The target is a helix-turn-helix domain protein from Bacteroides, a fold best known for binding DNA. The site poses a mixed chemical problem. One target helix offers a greasy strip (I7, I10, A11, I14, A15, I18), but acidic residues lie close by: E8 and E12 on that helix, D64 and E65 on another. A binder must cover the grease without mishandling the charge. All structures and all effects on binding described here come from computation; none has been measured in the laboratory.

Target sequence: MLTNFEIEKIAEAIAKRIGHKDELLTIKQVGEMLGLTENAIRTRCSRGQIPHHKKHGNLYFSKDELTAYYLADEDSPL

The binder is an 88-residue minibinder that meets this site with its helices 1 and 3. It is the first current lead.

Starting binder sequence: SAAARDARQASDTRSRMNMLFARLKSQLRKHPGKRGASLKDFKAQLASVVKEINASKLSAKSKKNLRDHAQSISKIASLTVKILKKQQ

Computed backbone of the complex, before any changes:
């Protein structure tokens, strides 16, 4: 039988996952987020150096993908 | 054997309850405006499974373990919805 502490921990984890919604960002919003010009972002997209999606010639970005990409600890080999 | 049949039926019943909970999680995600109704439906379906557990020929040990599981997922479901409502 689960304890009340375990129940609370499980419910909090589930609610966090269910309540989270990704955001779709424009290139302008990504520039504000990363401190980059739009041209720098386009260059990185064309080189496969930033996660992106393209529709009707426009670039769109998942906030979750950007966060995961830029917060990935590539400098921590441990 | 009778022990093997008991274990198999208990496992199947637990899987049914887990599937009800998985369905609730999907509905909470897909229909945020209907979370109260989704919880109510889940609890009604779970109560029906508990009635089947009580009426079954399962061993007393298996019934207790299944009832404990039902109580746990019911509490988790209620608290999950409560937390989600506070985030709205």
């Amino acid at each position: 039988m689960l304890t009340n502490f375990e129940i609370e921990k499980i419910a909090e984890a589930i609610a966090k996952r269910i309540g989270h919604k990704d955001e779709l960002l424009t290139i302008k919003q990504v520039g504000e987020m990363l401190g980059l010009t739009e041209n720098a972002i386009r260059t990185r997209c064309s080189r496969g150096q930033i996660p992106h999606h393209k529709k009707h010639g426009n670039l769109y970005f998942s906030k979750d993908e950007l966060t995961a990409y830029y917060l990935a600890d590539e400098d921590s080999p441990l | 054997s009778a022990a093997a049949r008991d274990a198999r039926q208990a496992s199947d019943t637990r899987s049914r309850m887990n599937m009800l909970f998985a369905r609730l999680k999907s509905q909470l995600r897909k229909h945020p405006g209907k979370r109260g109704a989704s919880l109510k439906d889940f609890k009604a379906q779970l109560a029906s499974v508990v009635k089947e557990i009580n009426a079954s020929k399962l061993s007393a040990k298996s019934k207790k373990n299944l009832r404990d599981h039902a109580q746990s997922i019911s509490k988790i479901a209620s608290l999950t919805v409560k937390i989600l409502k506070k985030q709205q």

### Trial 1: positions 68 and 75

On binder helix 3, D68 touches target M1 and K75 lies against target I7. What happens with D68->S + K75->I, which removes a charge from each position?

Prediction: the pair ranks lower than the current lead, which stays unchanged. I75 still covers I7, but S68 only grazes M1, and the neighboring binder residue S72 loses target L2. The smaller S probably gives M1 less to rest on, though the two mutations cannot be separated.

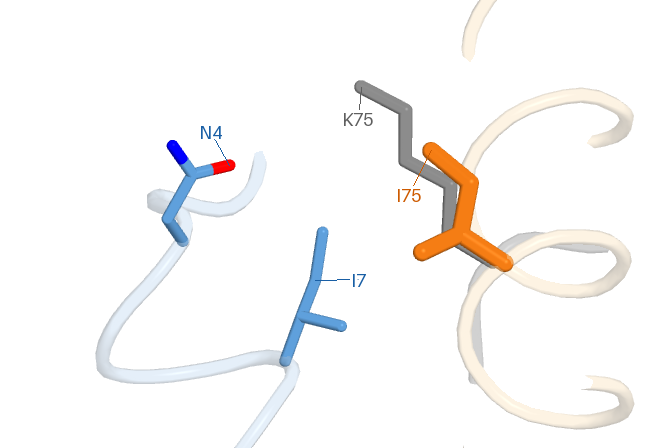
Binder mutation K75->I near target N4 and I7, with the old side chain gray, the new one orange and target residues blue. These views use one predicted model apiece and draw its polar contacts as dashes; only those that persist from model to model count as bonds in the text.

### Trial 2: positions 12 and 79

D12, on binder helix 1, has no steady target contact. L79, on helix 3, packs against target E8 and A11. Does D12->E + L79->R change the ranking?

Prediction: hardly at all; the calculation places the pair level with the current lead, which is kept. R79 holds both old contacts and adds a salt bridge to E8, as opposite charges allow. E12 still touches nothing steadily, and binder D68 loses target M1, which may offset the gain.

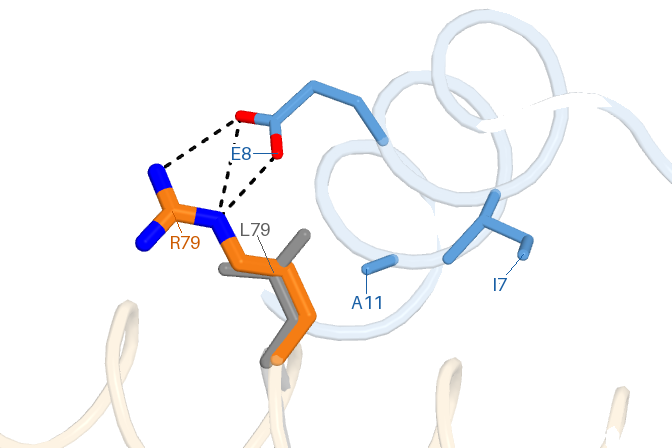
Binder mutation L79->R beside target I7, E8 and A11.

### Trial 3: positions 76, 83 and 84

Three greasy residues of binder helix 3 line the target strip: I76 against I7, I10 and A11; I83 against A11, E12 and A15; L84 against A15 and I18. What does I76->N + I83->L + L84->I do?

Prediction: the triple mutation is strongly disfavored by the calculation, and the current lead stands. The model finds no dependable placement for the new side chains, so contacts cannot explain the drop. A likely contributor is N76, a polar group set among greasy neighbors.

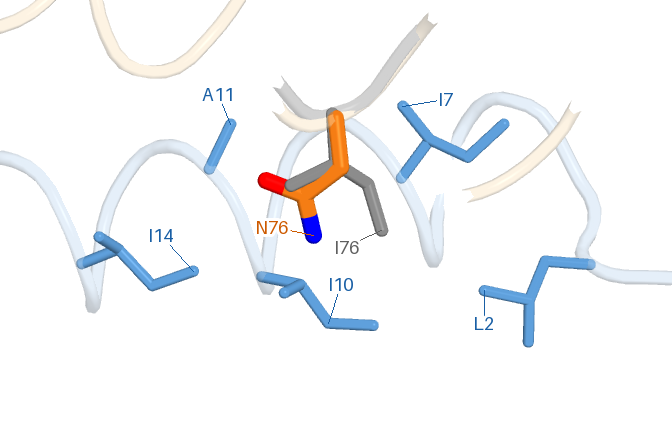
Binder mutation I76->N, laid onto the earlier design's pose, with target L2, I7, I10, A11 and I14.

### Trial 4: positions 28 and 76

Binder L28, on helix 1, packs on target I18, while I76 keeps its place over I7, I10 and A11. How does L28->N + I76->L fare?

Prediction: it is expected to reduce affinity, so neither mutation is carried forward. The modelled pose is too uncertain to assign new contacts. Polar N28 probably suits greasy I18 less well than L28 does; the share due to L76 is unknown.

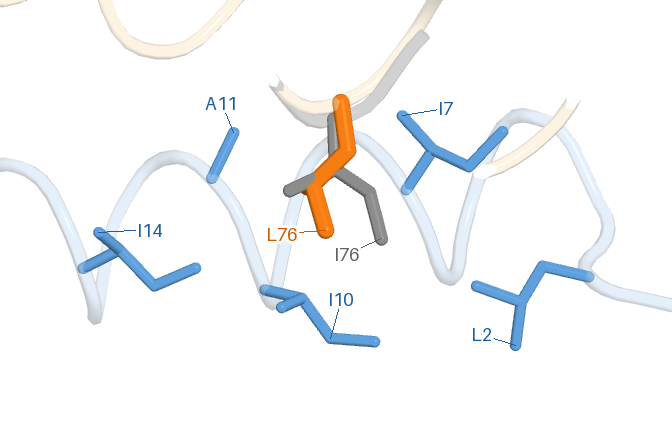
Binder mutation I76->L near target L2, I7, I10, A11 and I14.

### Trial 5: positions 72 and 75

Binder S72 packs on target L2, and K75 on target I7. Do larger side chains, S72->M + K75->Y, cover this end of the site better?

Prediction: the predicted effect is negative, and the current lead remains. M72 still meets L2 and Y75 still meets I7, but binder D68 loses M1. That one lost contact is a thin explanation, and the rest of the result stays unexplained.

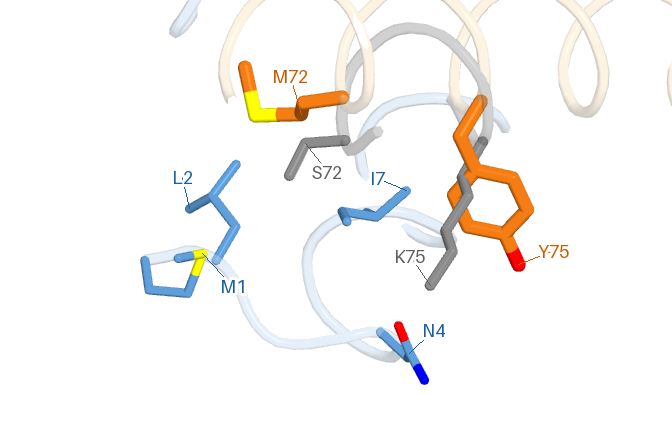
Binder mutations K75->Y and S72->M near target M1, L2, N4 and I7.

### Trial 6: positions 25, 28 and 83

On binder helix 1, K25 packs on target I14 and I18, and L28 on I18. On helix 3, I83 covers A11, E12 and A15. What follows from K25->R + L28->A + I83->R?

Prediction: this combination ranks far worse, leaving the current lead in place. No trustworthy pose emerges, so the new contacts are unknown. One plausible problem is R83, which puts a long, charged side chain where a greasy one had covered A11 and A15.

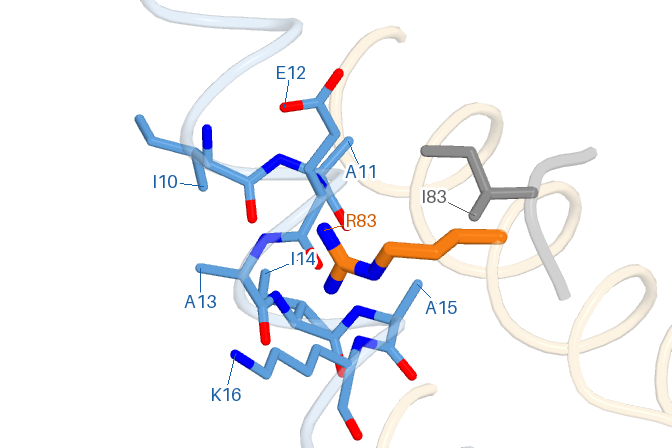
Binder mutation I83->R, laid onto the earlier design's pose, with target I10, A11, E12, A13, I14, A15 and K16.

### Trial 7: positions 21 and 84

Binder F21, on helix 1, packs on target I14; L84, on helix 3, packs on A15 and I18. Can F21->H + L84->M stand in for them?

Prediction: the swap is disfavored by the calculation, and F21 and L84 stay. The new side chains have no reliable modelled position. H is more polar than F, which may suit I14 poorly, but the effect of M84 cannot be split off.

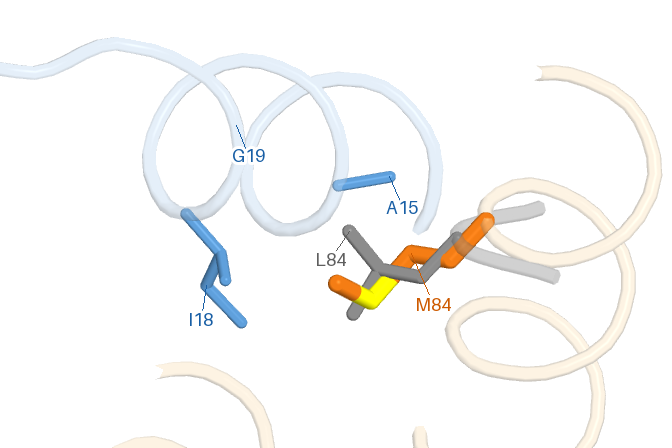
Binder mutation L84->M near target A15, I18 and G19.

### Trial 8: positions 21 and 84 again

The same two residues now change differently: F21->I + L84->Y, moving the aromatic ring from helix 1 to helix 3. Is that an even trade?

Prediction: no, it ranks worse than the current lead, which is retained. The pose shifts. I21 leaves I14 for target L78, and Y84 keeps I18 but loses A15. Binder S15, N18 and M19 gain target Y69, L78 and P51, while I76 loses A11. Y84 may simply be too bulky to sit well beside A15.

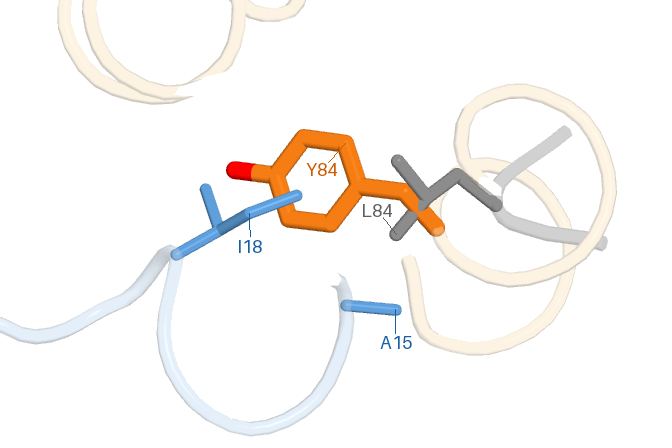
Binder mutation L84->Y beside target A15 and I18, with the old binder laid onto the new pose.

### Trial 9: positions 21 and 76

F21 on target I14 and I76 on I7, I10 and A11 are both greasy contacts. What does F21->M + I76->S do to them?

Prediction: affinity is expected to fall sharply, and the current lead holds. The model gives no firm placement for either new residue. S76 is small and polar, probably a poor substitute for I76 among greasy target residues, though M21 may share the blame.

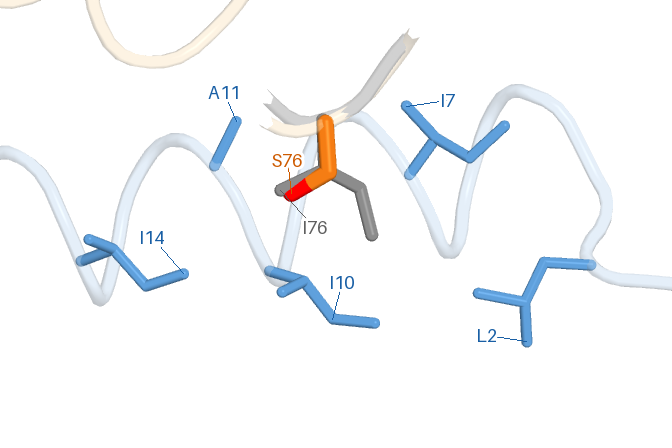
Binder mutation I76->S, laid onto the earlier design's pose, with target L2, I7, I10, A11 and I14.

### Trial 10: positions 21, 25 and 28

On binder helix 1, F21 touches target I14, K25 touches I14 and I18, and L28 touches I18. What if all three are greasy but rearranged, as F21->L + K25->L + L28->F?

Prediction: the ranking is essentially unchanged, so the current lead is kept. In a shifted pose, L21 only brushes target A68 and A72, L25 packs on I14 and A68, and F28 stays on I18. Binder D12 gains a hydrogen bond to Q49 and R14 a salt bridge to D73, while I76 loses A11. These gains and losses may roughly cancel.

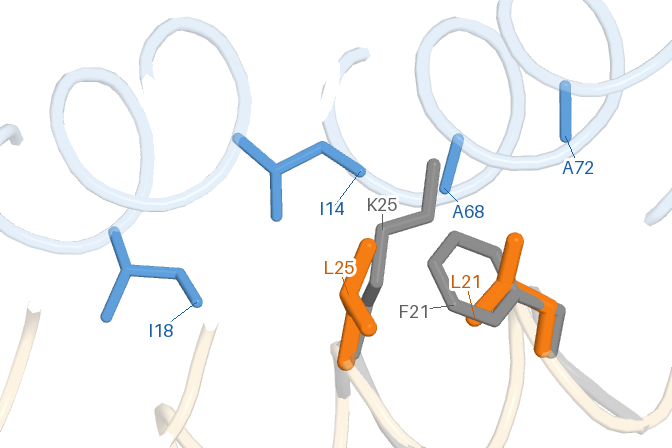
Binder mutations K25->L and F21->L near target I14, I18, A68 and A72, with the old binder laid onto the new pose.

### Trial 11: positions 83 and 87

I83 packs on target A11, E12 and A15, and Q87, further along binder helix 3, grazes A15 and G19. Does I83->V + Q87->Y tighten this end?

Prediction: the calculation ranks it lower, and the current lead carries on. V83 keeps E12 and A15 but loses A11, consistent with its smaller size. Y87 finds no steady contact. Elsewhere, binder L79 gains I7 and D68 loses M1.

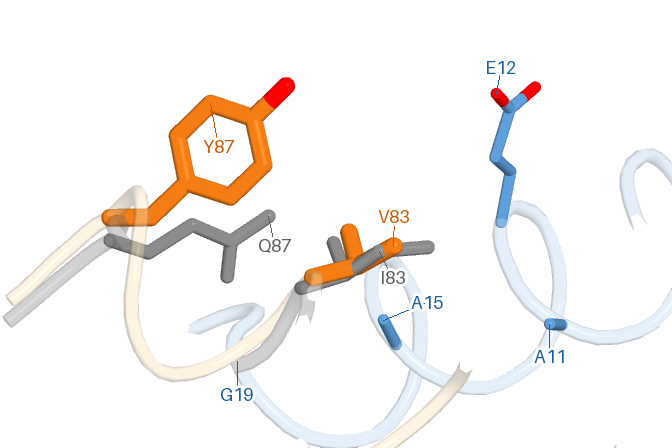
Binder mutations I83->V and Q87->Y near target A11, E12, A15 and G19.

### Trial 12: positions 25 and 79

K25 is a charged residue lying on greasy target I14 and I18; L79 is a greasy one beside acidic E8, and also touches A11. What does K25->V + L79->R do?

Prediction: it ranks better, and both mutations enter the current lead. V25 keeps I14 and I18 and adds D64 and A68. R79 keeps E8 and A11 and forms a salt bridge to E8. The pose shifts, bringing hydrogen bonds from binder D12 to Q49 and S15 to Y69, and a salt bridge from R14 to D73. Greasy V25 probably suits its surroundings better than K25, but no variant tests it alone.

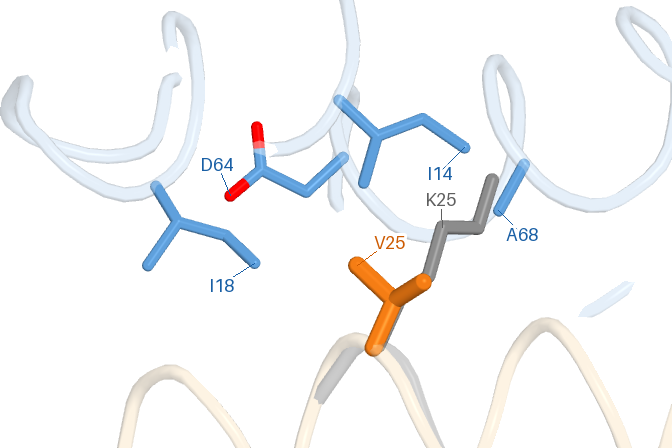
Binder mutation K25->V near target I14, I18, D64 and A68, with the old binder laid onto the new pose.

### Trial 13: positions 21 and 22

In the current lead, F21 packs on target I14 and A68, and neighboring A22 on P51 and E65. How does F21->T + A22->L compare?

Prediction: far lower in rank, so F21 and A22 remain. Neither new residue keeps a steady contact, and the polar links made by binder D12, R14 and S15 vanish too. T is smaller and less greasy than F, a likely handicap at I14.

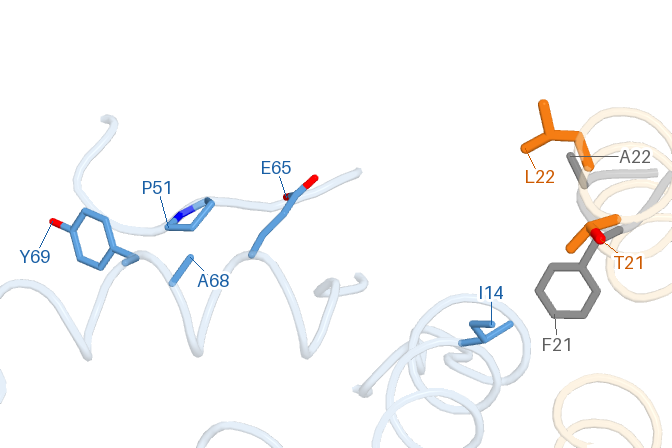
Binder mutations A22->L and F21->T near target I14, P51, E65, A68 and Y69.

### Trial 14: positions 29 and 68

Binder R29, on helix 1, hydrogen-bonds to the backbone of target R17 and H20, packs on I18, K21 and D22, and forms a salt bridge to D64. D68 touches M1. What does R29->E + D68->K, a charge reversal at each site, do?

Prediction: the predicted effect is negative, and the current lead is unchanged. E29 keeps only I18, while K68 still touches M1. The pose shifts, and binder D12, R14 and S15 lose their polar links. A negative E29 should repel D64 where R29 attracts it, a probable cause.

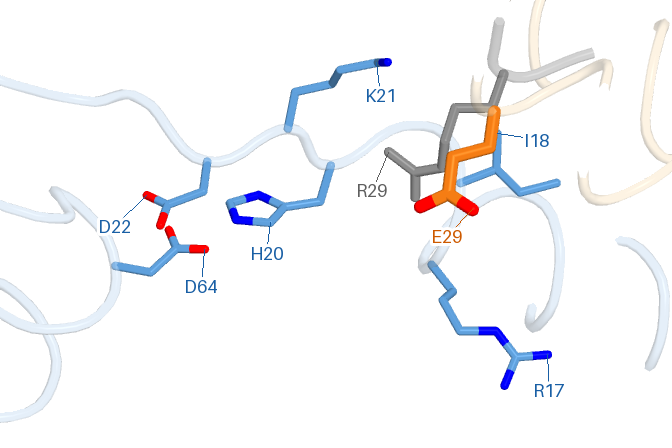
Binder mutation R29->E near target R17, I18, H20, K21, D22 and D64.

### Trial 15: positions 21, 22 and 84

F21 sits on target I14 and A68, A22 on P51 and E65, and L84 on A15 and I18. What comes of F21->Y + A22->S + L84->V?

Prediction: it ranks much better, and all three mutations join the current lead. Y21 keeps I14 and A68 and adds L71. S22 hydrogen-bonds to the backbone of E65 and packs on E65 and Y69, giving up P51. V84 keeps A15 and I18. Elsewhere, K75 gains M1 and Q87 gains A15, while R14 loses its salt bridge, R29 loses I18 and I76 loses A11. Y21 retains an aromatic ring on greasy I14, which may help, but credit cannot be divided among the three.

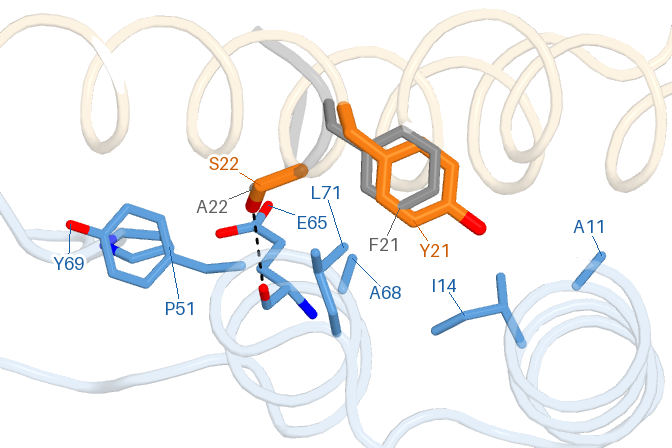
Binder mutations F21->Y and A22->S near target A11, I14, P51, E65, A68, Y69 and L71.

### Trial 16: positions 12, 18 and 79

Binder D12 hydrogen-bonds to target Q49. N18 packs on Y69 and hydrogen-bonds to its backbone. R79 packs on E8 and A11, with a salt bridge to E8. What does D12->W + N18->L + R79->D do?

Prediction: the trio is heavily disfavored, and none of it is adopted. The new side chains have no credible modelled placement. D79 would bring a negative charge to acidic E8, a likely source of repulsion, but the other two changes may matter as much.

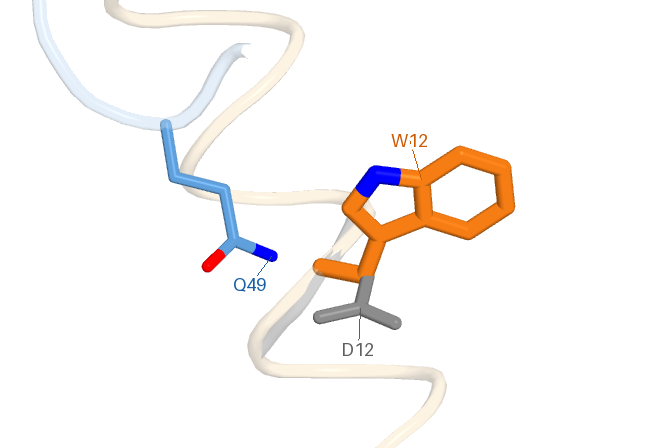
Binder mutation D12->W, laid onto the earlier design's pose, near target Q49.

### Trial 17: positions 26, 29 and 79

S26 packs on and hydrogen-bonds to target E65. R29 bonds to the backbone of R17 and H20, packs on D22 and pairs with D64. R79 pairs with E8 and also packs on A11. How does S26->D + R29->K + R79->K rank?

Prediction: far below the current lead, which stays as it is. K79 preserves every R79 contact, but K29 keeps none of R29's and packs on I18 instead. D26 loses E65, plausibly because two acidic groups repel. Binder D12, S15 and N18 also lose hydrogen bonds.

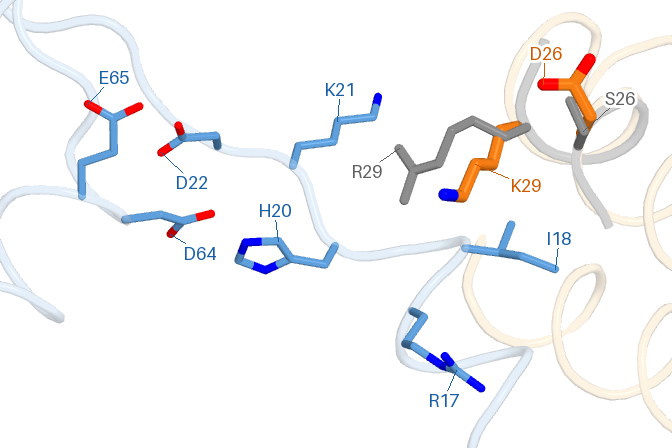
Binder mutations R29->K and S26->D near target R17, I18, H20, K21, D22, D64 and E65.

### The overall best

The best design is the one from trial 15, carrying K25->V, L79->R, F21->Y, A22->S and L84->V. It is predicted to rank far better than the start.

Final binder sequence: SAAARDARQASDTRSRMNMLYSRLVSQLRKHPGKRGASLKDFKAQLASVVKEINASKLSAKSKKNLRDHAQSISKIASRTVKIVKKQQ

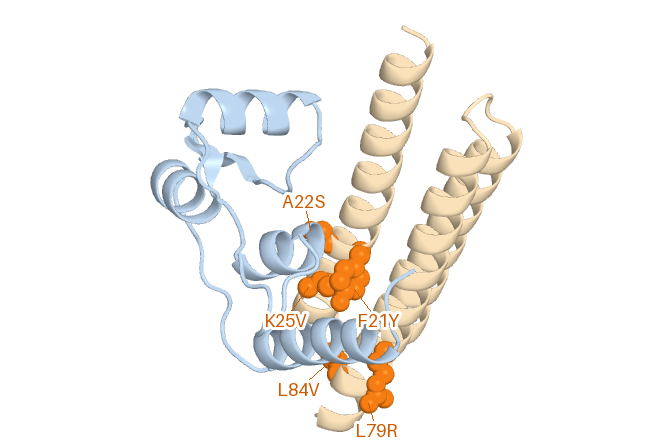
The whole final complex, with the target pale blue, the binder pale orange and the side chains that differ from the start shown as orange spheres.

### What this target wants from a binder

The predictions favor a greasy core flanked by well-placed polar groups. Along binder helix 3, I76 and I83 cover the target strip from I7 to A15, and every replacement tried at either ranks lower, though always alongside other changes. Position 84 appears in the best design as V; I, M and Y there all belong to lower-ranked combinations.

On helix 1, position 21 favors an aromatic side chain, F or Y, over I14 and A68. H, I, M and T come with losses, and L with no change. Position 25 favors greasy V, and position 28 a greasy residue facing I18. Small S22 fits beside E65 and Y69, while L22 appears in a poor pair.

Around this core, charge should complement the target. The predictions favor R29 near D64 and a positive residue at 79 facing E8. They caution against acidic residues at 26, 29 and 79, and against polar ones at 76. Since every trial combines mutations, these are leanings rather than proofs for single residues.